# Side-chain substitutions in a minibinder against a SnoaL-like protein

The site on this SnoaL-like domain-containing protein from Micromonospora poses a mixed chemical problem. Aromatic rings, leucines and prolines lie among arginines and small polar residues, so a binder has to cover nonpolar surface while accommodating charged groups. The binder here is an 85-residue miniprotein that meets the site with two helices and the loop between them. All structures and binding effects described here are computed predictions, not measurements.

Target sequence: MVDRDGAEAASTEQQRNVEVVRRYLRTFVTKDLAELAEVVAEDVEVYGSGTAVRGRRYPEAAVSSPGLTVLDQQILEIFAAEDRVVVSMAQTYRRDATGATTVQSACKMYRLAGGRIVQFWGEQDTYGLLRGLGLLPDEPIAF

Starting binder sequence: SKDDDEFIGATRVVLEPVHEIYRAIMRYKNKGIKAPKLKEFIEEEMNEWLGEFKKAYNATKSPRVKKFLSDLSEEFNRHLEELNQ

The two are predicted to dock like this:
Amino acid sequence: MVDRDGAEAASTEQQRNVEVVRRYLRTFVTKDLAELAEVVAEDVEVYGSGTAVRGRRYPEAAVSSPGLTVLDQQILEIFAAEDRVVVSMAQTYRRDATGATTVQSACKMYRLAGGRIVQFWGEQDTYGLLRGLGLLPDEPIAF
Amino acid sequence: SKDDDEFIGATRVVLEPVHEIYRAIMRYKNKGIKAPKLKEFIEEEMNEWLGEFKKAYNATKSPRVKKFLSDLSEEFNRHLEELNQ
Repeated sequence: MVDRDGAEAASTEQQRNVEVVRRYLRTFVTKDLAELAEVVAEDVEVYGSGTAVRGRRYPEAAVSSPGLTVLDQQILEIFAAEDRVVVSMAQTYRRDATGATTVQSACKMYRLAGGRIVQFWGEQDTYGLLRGLGLLPDEPIAF
Repeated sequence: SKDDDEFIGATRVVLEPVHEIYRAIMRYKNKGIKAPKLKEFIEEEMNEWLGEFKKAYNATKSPRVKKFLSDLSEEFNRHLEELNQ
């Protein structure tokens, strides 16, 4: 599967997987939990919290969390490798209490099966978010 | 139940950044570093979550989930008191 410039092209299934992840990421802006349930497996496994969390309740809670609102979700890079999709993105948050906004970069990986997300790995850049909102003291201690 | 386990687990993961920030503020305090803007931010977040815990408490019929939410609310109220010492 090599295209005209010699780079490997994604398969049809991989292209579908990329679209599933794009649909999922849009739910953070739309807050459409019905759409989330179409693209995320009921028994999804989520890593990056110290332990594995199972079930759609976590991504549903993450989309609906109070205090910070995702205003925009920019995909900078997205590609498939085997049954995985990797995303580099920039998210615009508003601090609801003050109206202040900031942009947080993120990189996440998803594994897909049967047209749905079955596992994903993500790290929250809490430090970067706090810095972007101007909340850190001049000499912050590592988290 | 499985549903109770998933709710409790999801809630703990979603709250981890709040706990991380609270612990960072305590570490700043131990080093004599003032972090008033961060303190104000986490107070806002904890108050928002207290509201969410109350709504979920009133919506669930599970005694186990009710106890979990009650314990979380008590913990957050203790943190808010400590931040205002």

Each mutant is built on the current lead, initially the starting binder, and compared with it. Substitutions always refer to the binder.

## A10->L

A10->L underperforms the starting binder in silico by a wide margin. In helix 1, A10 rests its methyl group against target R57 and Y58. With leucine, the binder cannot be placed on the target with confidence, so there are no new contacts to interpret. The larger side chain may crowd a spot where the helix runs close to the target. Alanine stays.

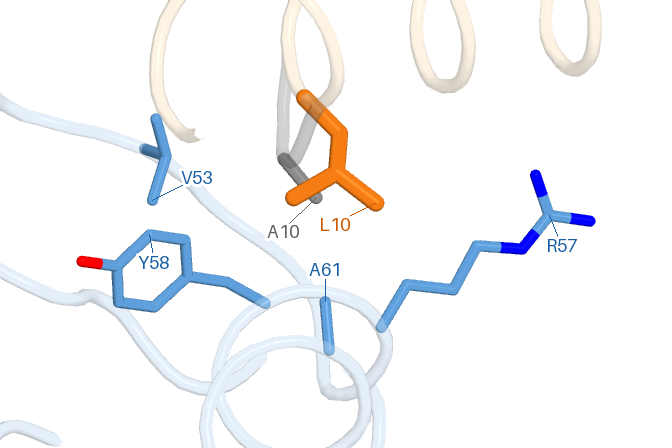
A10->L near target V53, R57, Y58 and A61, with the old side chain in gray, the new one in orange and target residues in blue. Each close-up shows one of several predicted models, with close polar atoms joined by dashes; some don't hold up in repeat predictions, and the text doesn't count them.

## V13->M

The calculation favors V13->M. Valine, one turn further along helix 1, touches target V53 and Y58. Methionine keeps both and also reaches T51 and A52 on the target strand. Its longer, flexible side chain probably covers surface that valine cannot reach. This mutant becomes the current lead.

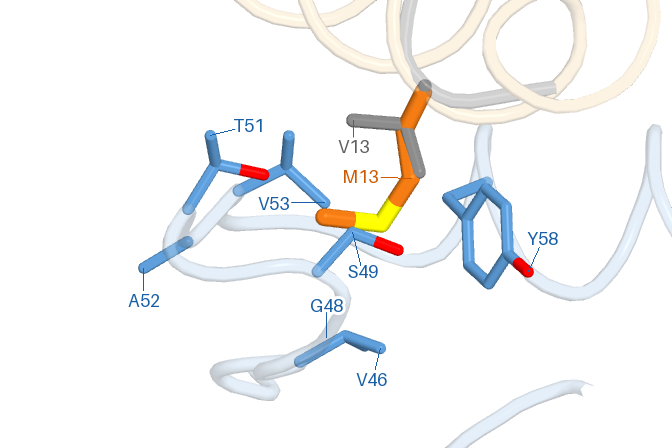
V13->M beside target T51, A52, V53 and Y58.

## E44->H

E44->H is computed to be unfavorable. In helix 2, E44 forms a salt bridge with target R95, whereas histidine only grazes target A97. Contacts also disappear elsewhere: binder V14 loses target A61, binder F41 loses target L68, and binder E48 loses target P66. A mostly neutral histidine is a poor replacement for a carboxylate, and losing the ion pair may unsettle the wider interface. E44 is retained.

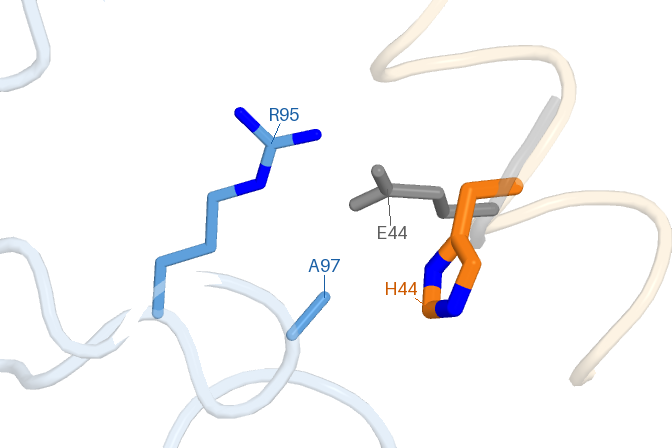
E44->H with target R95 and A97.

## A24->L and E48->L

The mutant combining A24->L and E48->L outperforms the current lead in silico. In helix 1, A24 only brushes target A142, while leucine lies against the ring of target Y127. In helix 2, position 48 contacts target P66 before and after, but now offers it a wholly nonpolar side chain. Binder M13 also gains target G48, and binder K31 gains target I141.

Both leucines plausibly improve hydrophobic contact, but neither is tested alone, so the gain belongs to the pair. Both are carried forward.

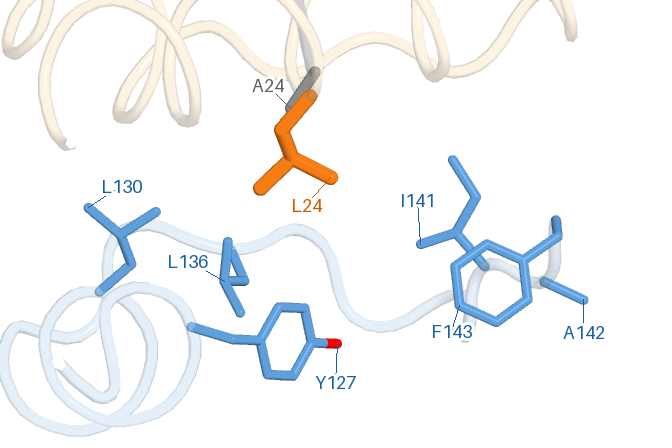
A24->L among target Y127, L130, I141, A142 and F143.

## K31->Y

K31->Y is computed to be roughly neutral. Lysine and tyrosine both lean on target I141 from the end of helix 1, and binder M13 loses its contact with target G48. The ring appears to offer little beyond what the hydrocarbon part of lysine supplies. The current lead keeps K31.

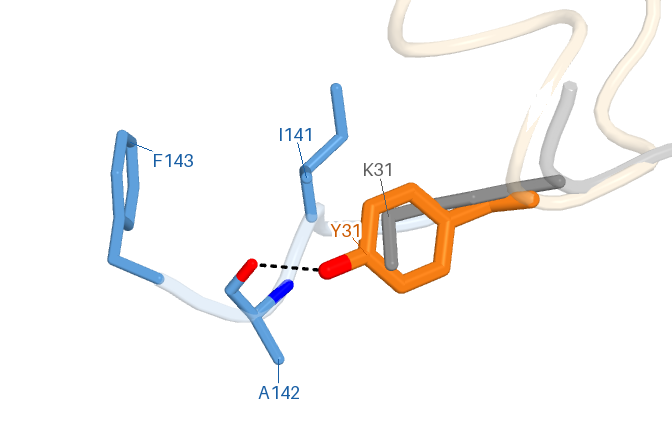
K31->Y next to target I141, A142 and F143.

## K34->S

The calculation is indifferent to K34->S. This residue in the binder's loop has only a glancing contact with target P137 in either form, which would explain why removing length and charge matters so little. The substitution is not kept.

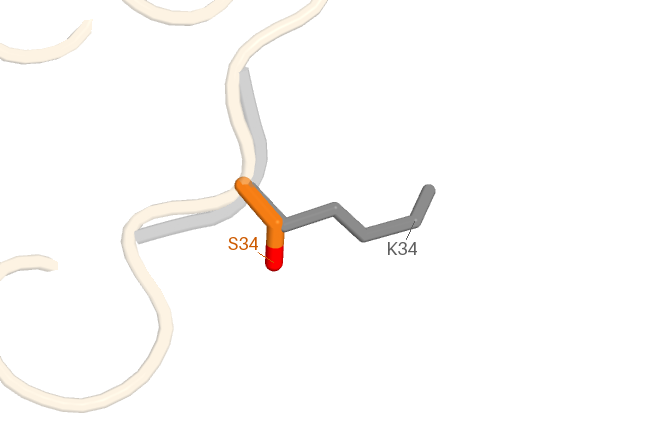
K34->S, with no target residue near enough to be drawn.

## M13->L

M13->L performs about as well as the current lead in silico. In that lead, methionine spans target V46, G48, T51, A52, V53 and Y58, of which leucine keeps G48, V53 and Y58. The smaller footprint carries no clear cost, suggesting that a nonpolar side chain larger than valine is enough. M13 remains.

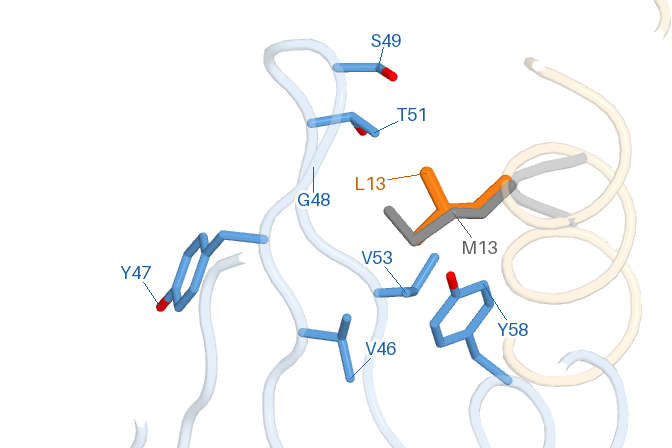
M13->L facing target V46, G48, T51, V53 and Y58.

## E6->G and A10->L

Together, E6->G and A10->L are disfavored by the calculation. Binder E6 lies along target R54, while glycine hardly reaches target V53 and R54. Leucine at position 10 keeps alanine's partners, target R57 and Y58, but binder F7 loses its contact with that arginine.

Crowding at position 10 would fit the earlier A10->L result, although glycine also removes a side chain and tends to destabilize helices. The pair is not adopted.

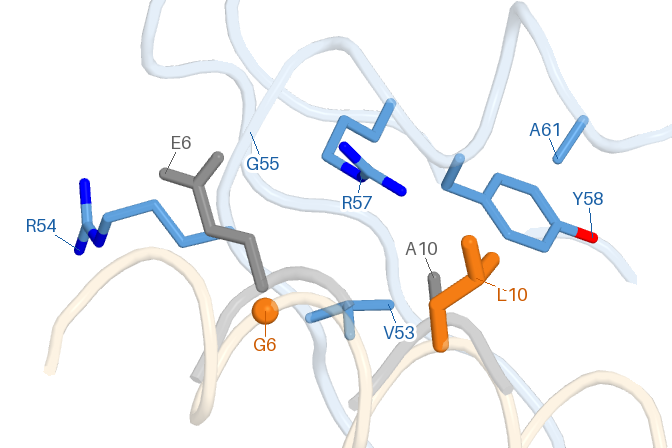
A10->L and E6->G near target V53, R54, R57 and Y58.

## A10->W and K34->W

The mutant carrying A10->W and K34->W underperforms in silico. Tryptophan at position 10 adds target A61 to the existing contacts with R57 and Y58. However, target R57 loses both its salt bridge to binder D3 and its contact with binder F7. Position 34 still only skims target P137.

Bulk at position 10 is the likelier cause, though this pair does not isolate it. A large side chain can gain contacts while costing its neighbors theirs. Neither substitution is kept.

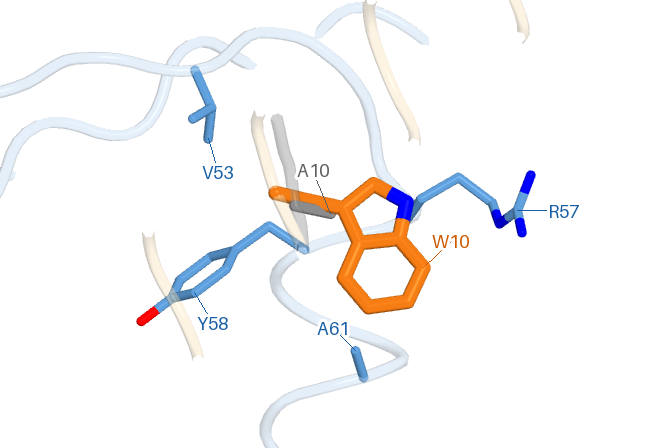
A10->W against target V53, R57, Y58 and A61.

## R27->M

R27->M makes no appreciable difference in silico. From helix 1, arginine contacts target F143, whereas methionine meets target I141. One nonpolar partner seems to be traded for another, with little dependence on the positive charge. R27 stays.

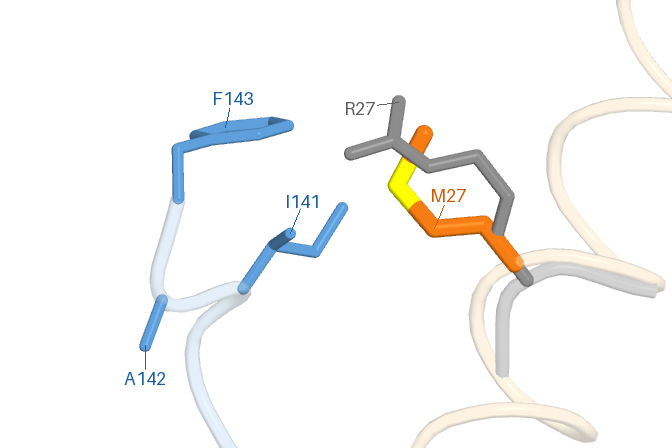
R27->M alongside target I141, A142 and F143.

## M13->I and R27->I

Pairing M13->I with R27->I is computed to be about neutral. Isoleucine at position 13 holds target T51, V53 and Y58 but gives up V46, G48 and A52. Position 27 again switches from target F143 to I141. The result agrees with the tolerance seen separately at each position, although opposing effects could be hidden. The current lead is unchanged.

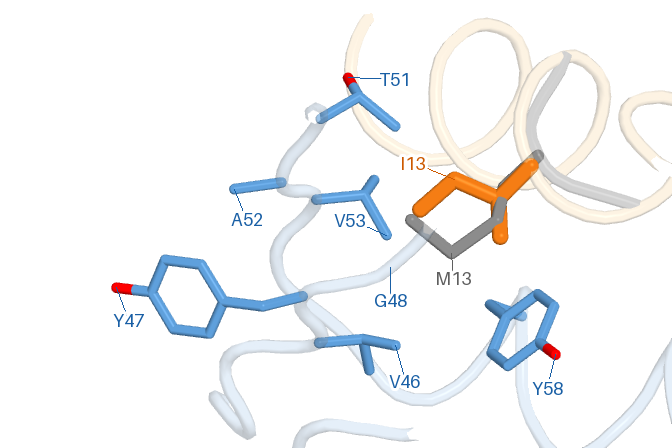
M13->I with target V46, G48, T51, A52, V53 and Y58.

## F41->M

F41->M is strongly disfavored by the calculation. From helix 2, the phenyl ring sits against target R95, L130 and L135. Methionine keeps target R95 and L135 but misses L130, and binder L38 also loses its packing against target L135. The broad, rigid ring probably holds this nonpolar cluster together in a way that a slim, flexible chain cannot. F41 is retained.

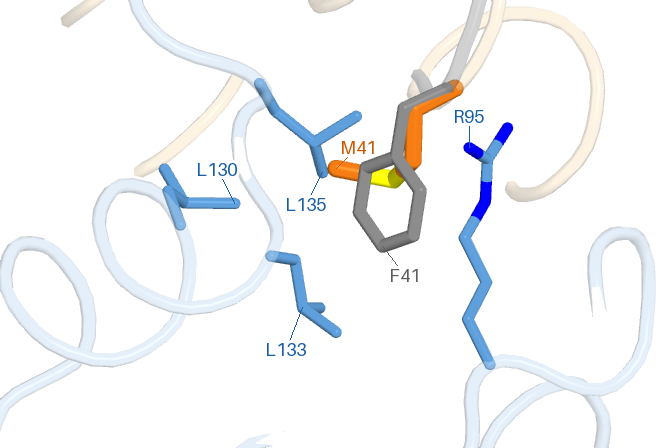
F41->M among target R95, L130, L133 and L135.

## R27->K

R27->K comes out level with the current lead in silico. Lysine exchanges arginine's contact with target F143 for one with I141 and a hydrogen bond to the backbone of target A142. Meanwhile, binder M13 loses target G48. The hydrogen bond brings no net predicted benefit, perhaps because it competes with water, and lysine is not adopted.

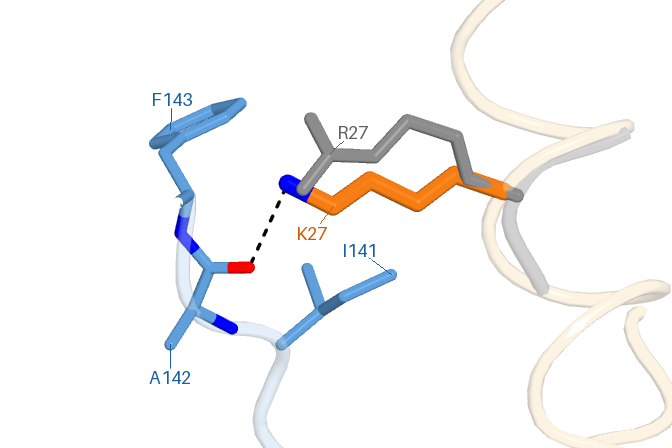
R27->K beside target I141, A142 and F143.

## E40->Q

The calculation neither favors nor disfavors E40->Q. Either side chain at this helix 2 position makes only marginal contact with target R95. Unlike binder E44, E40 has no salt bridge to that arginine, which may be why its charge is dispensable. The current lead keeps glutamate.

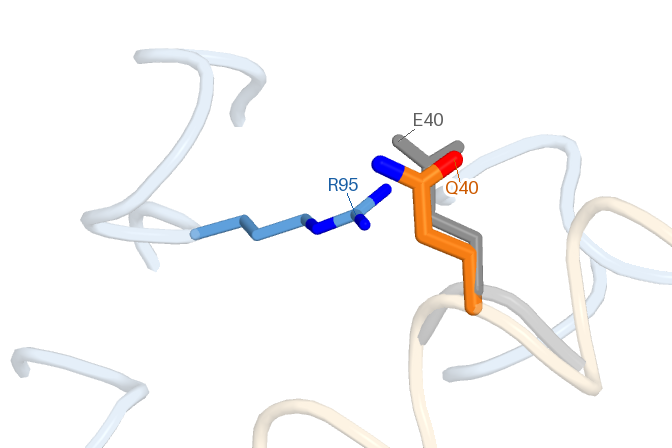
E40->Q near target R95.

## D3->W

D3->W is computed to have little effect. Near the start of helix 1, aspartate forms a salt bridge with target R57, and tryptophan rests against the same residue instead. Aromatic rings often pair well with arginine, so the new contact may compensate for the lost ion pair. D3 stays.

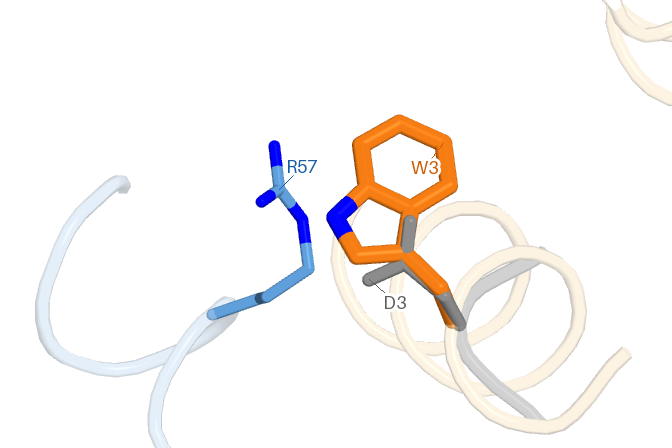
D3->W next to target R57.

## G9->A and K37->A

With G9->A and K37->A, the binder roughly matches the current lead in silico. The added methyl group in helix 1 turns a faint contact with target V53 into a closer one. In helix 2, alanine still touches target L135, as lysine does. The changes may each be small or may cancel, and neither is carried forward.

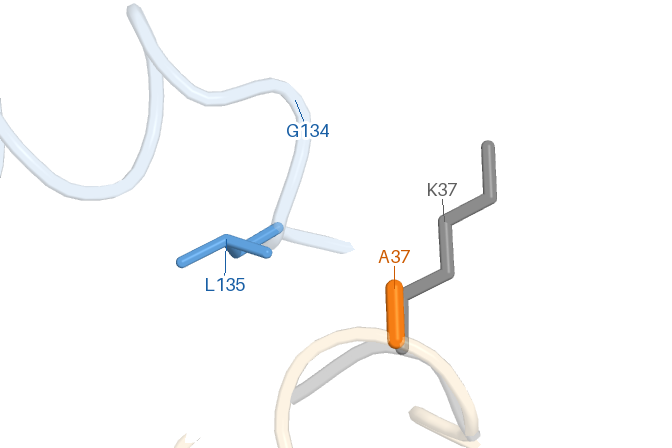
K37->A beside target G134 and L135.

## E45->L

E45->L is computed to be favorable. Glutamate in helix 2 lies at the fringe of target P66, G67 and L68, and leucine likewise only grazes P66 and G67. The contacts do not explain the gain. Removing a charge beside an uncharged loop, or stabilizing the binder's helix, could contribute. This mutant becomes the current lead.

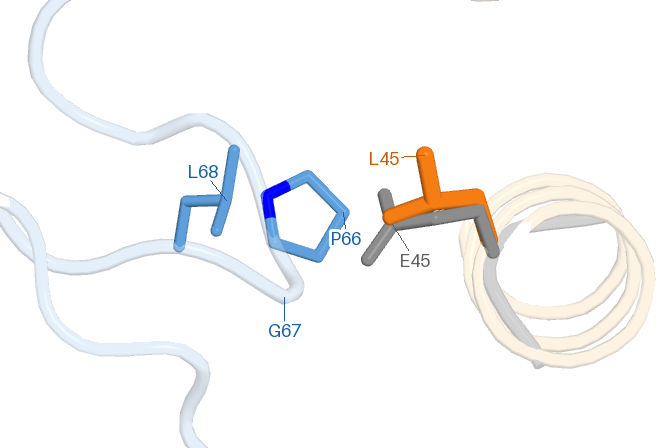
E45->L near target P66, G67 and L68.

## E16->K

E16->K leaves the computed outcome essentially unchanged. Glutamate in helix 1 scarcely reaches target S49, while lysine lies against it and forms a hydrogen bond to target T51. Elsewhere, binder M13, L24 and R27 lose their contacts with target T51, Y127 and F143, respectively. Gains and losses appear to balance, and E16 remains.

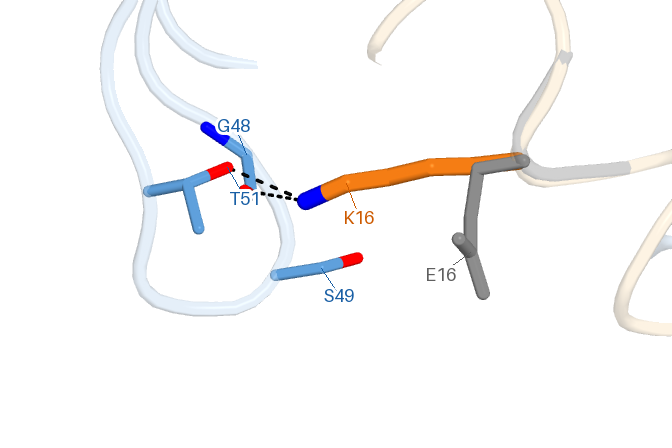
E16->K with target G48, S49 and T51.

## M13->N and W49->I

The combination of M13->N and W49->I underperforms the current lead in silico. Asparagine forms a hydrogen bond to target T51 and still touches V53 and Y58, but loses V46, G48 and A52. In helix 2, tryptophan rests on target P66, which isoleucine only just reaches. Both substitutions reduce nonpolar coverage, so either or both could be responsible. Neither is kept.

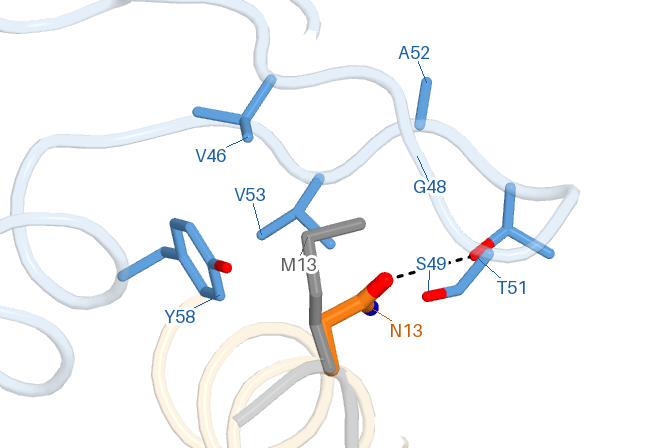
M13->N facing target V46, G48, T51, V53 and Y58.

## V13->M, A24->L, E45->L and E48->L together

The best design overall carries these four substitutions. It far outperforms the starting binder in silico, and its interface is predicted with confidence.

Final binder sequence: SKDDDEFIGATRMVLEPVHEIYRLIMRYKNKGIKAPKLKEFIEELMNLWLGEFKKAYNATKSPRVKKFLSDLSEEFNRHLEELNQ

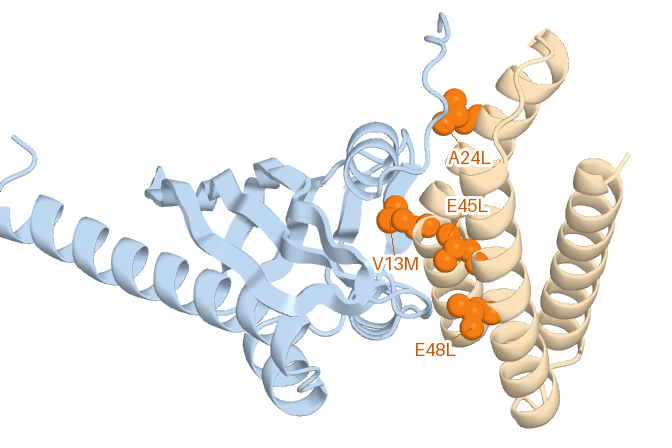
The whole final complex, with the target in pale blue, the binder in pale orange and the side chains from V13->M, A24->L, E45->L and E48->L as orange spheres.

## What this target wants from a binder

Along helix 1, the predictions favor a small residue at position 10, where alanine faces target R57 and Y58. At position 13 they favor a nonpolar side chain larger than valine against target V53 and Y58. Methionine and leucine fare alike there, as does isoleucine in a paired mutant.

Along helix 2, they favor phenylalanine at position 41 against target L130 and L135, glutamate at 44 paired with target R95, and leucine over glutamate at 45. Leucines at 24 and 48 are favored as a pair, the first meeting target Y127 and F143 and the second joining binder W49 at target P66. Binder I21, Y28 and L38 also line the modelled interface, with a backbone hydrogen bond from L38 to target L135, but no mutant tests them.

Binder positions 3, 9, 16, 27, 31, 34, 37 and 40 tolerate the substitutions tried in the neutral mutants, and an added hydrogen bond at 16 or 27 brings no predicted gain. The predictions argue against bulk at position 10, losing the ring at 41, breaking the salt bridge at 44, and combining a polar residue at 13 with a smaller one at 49.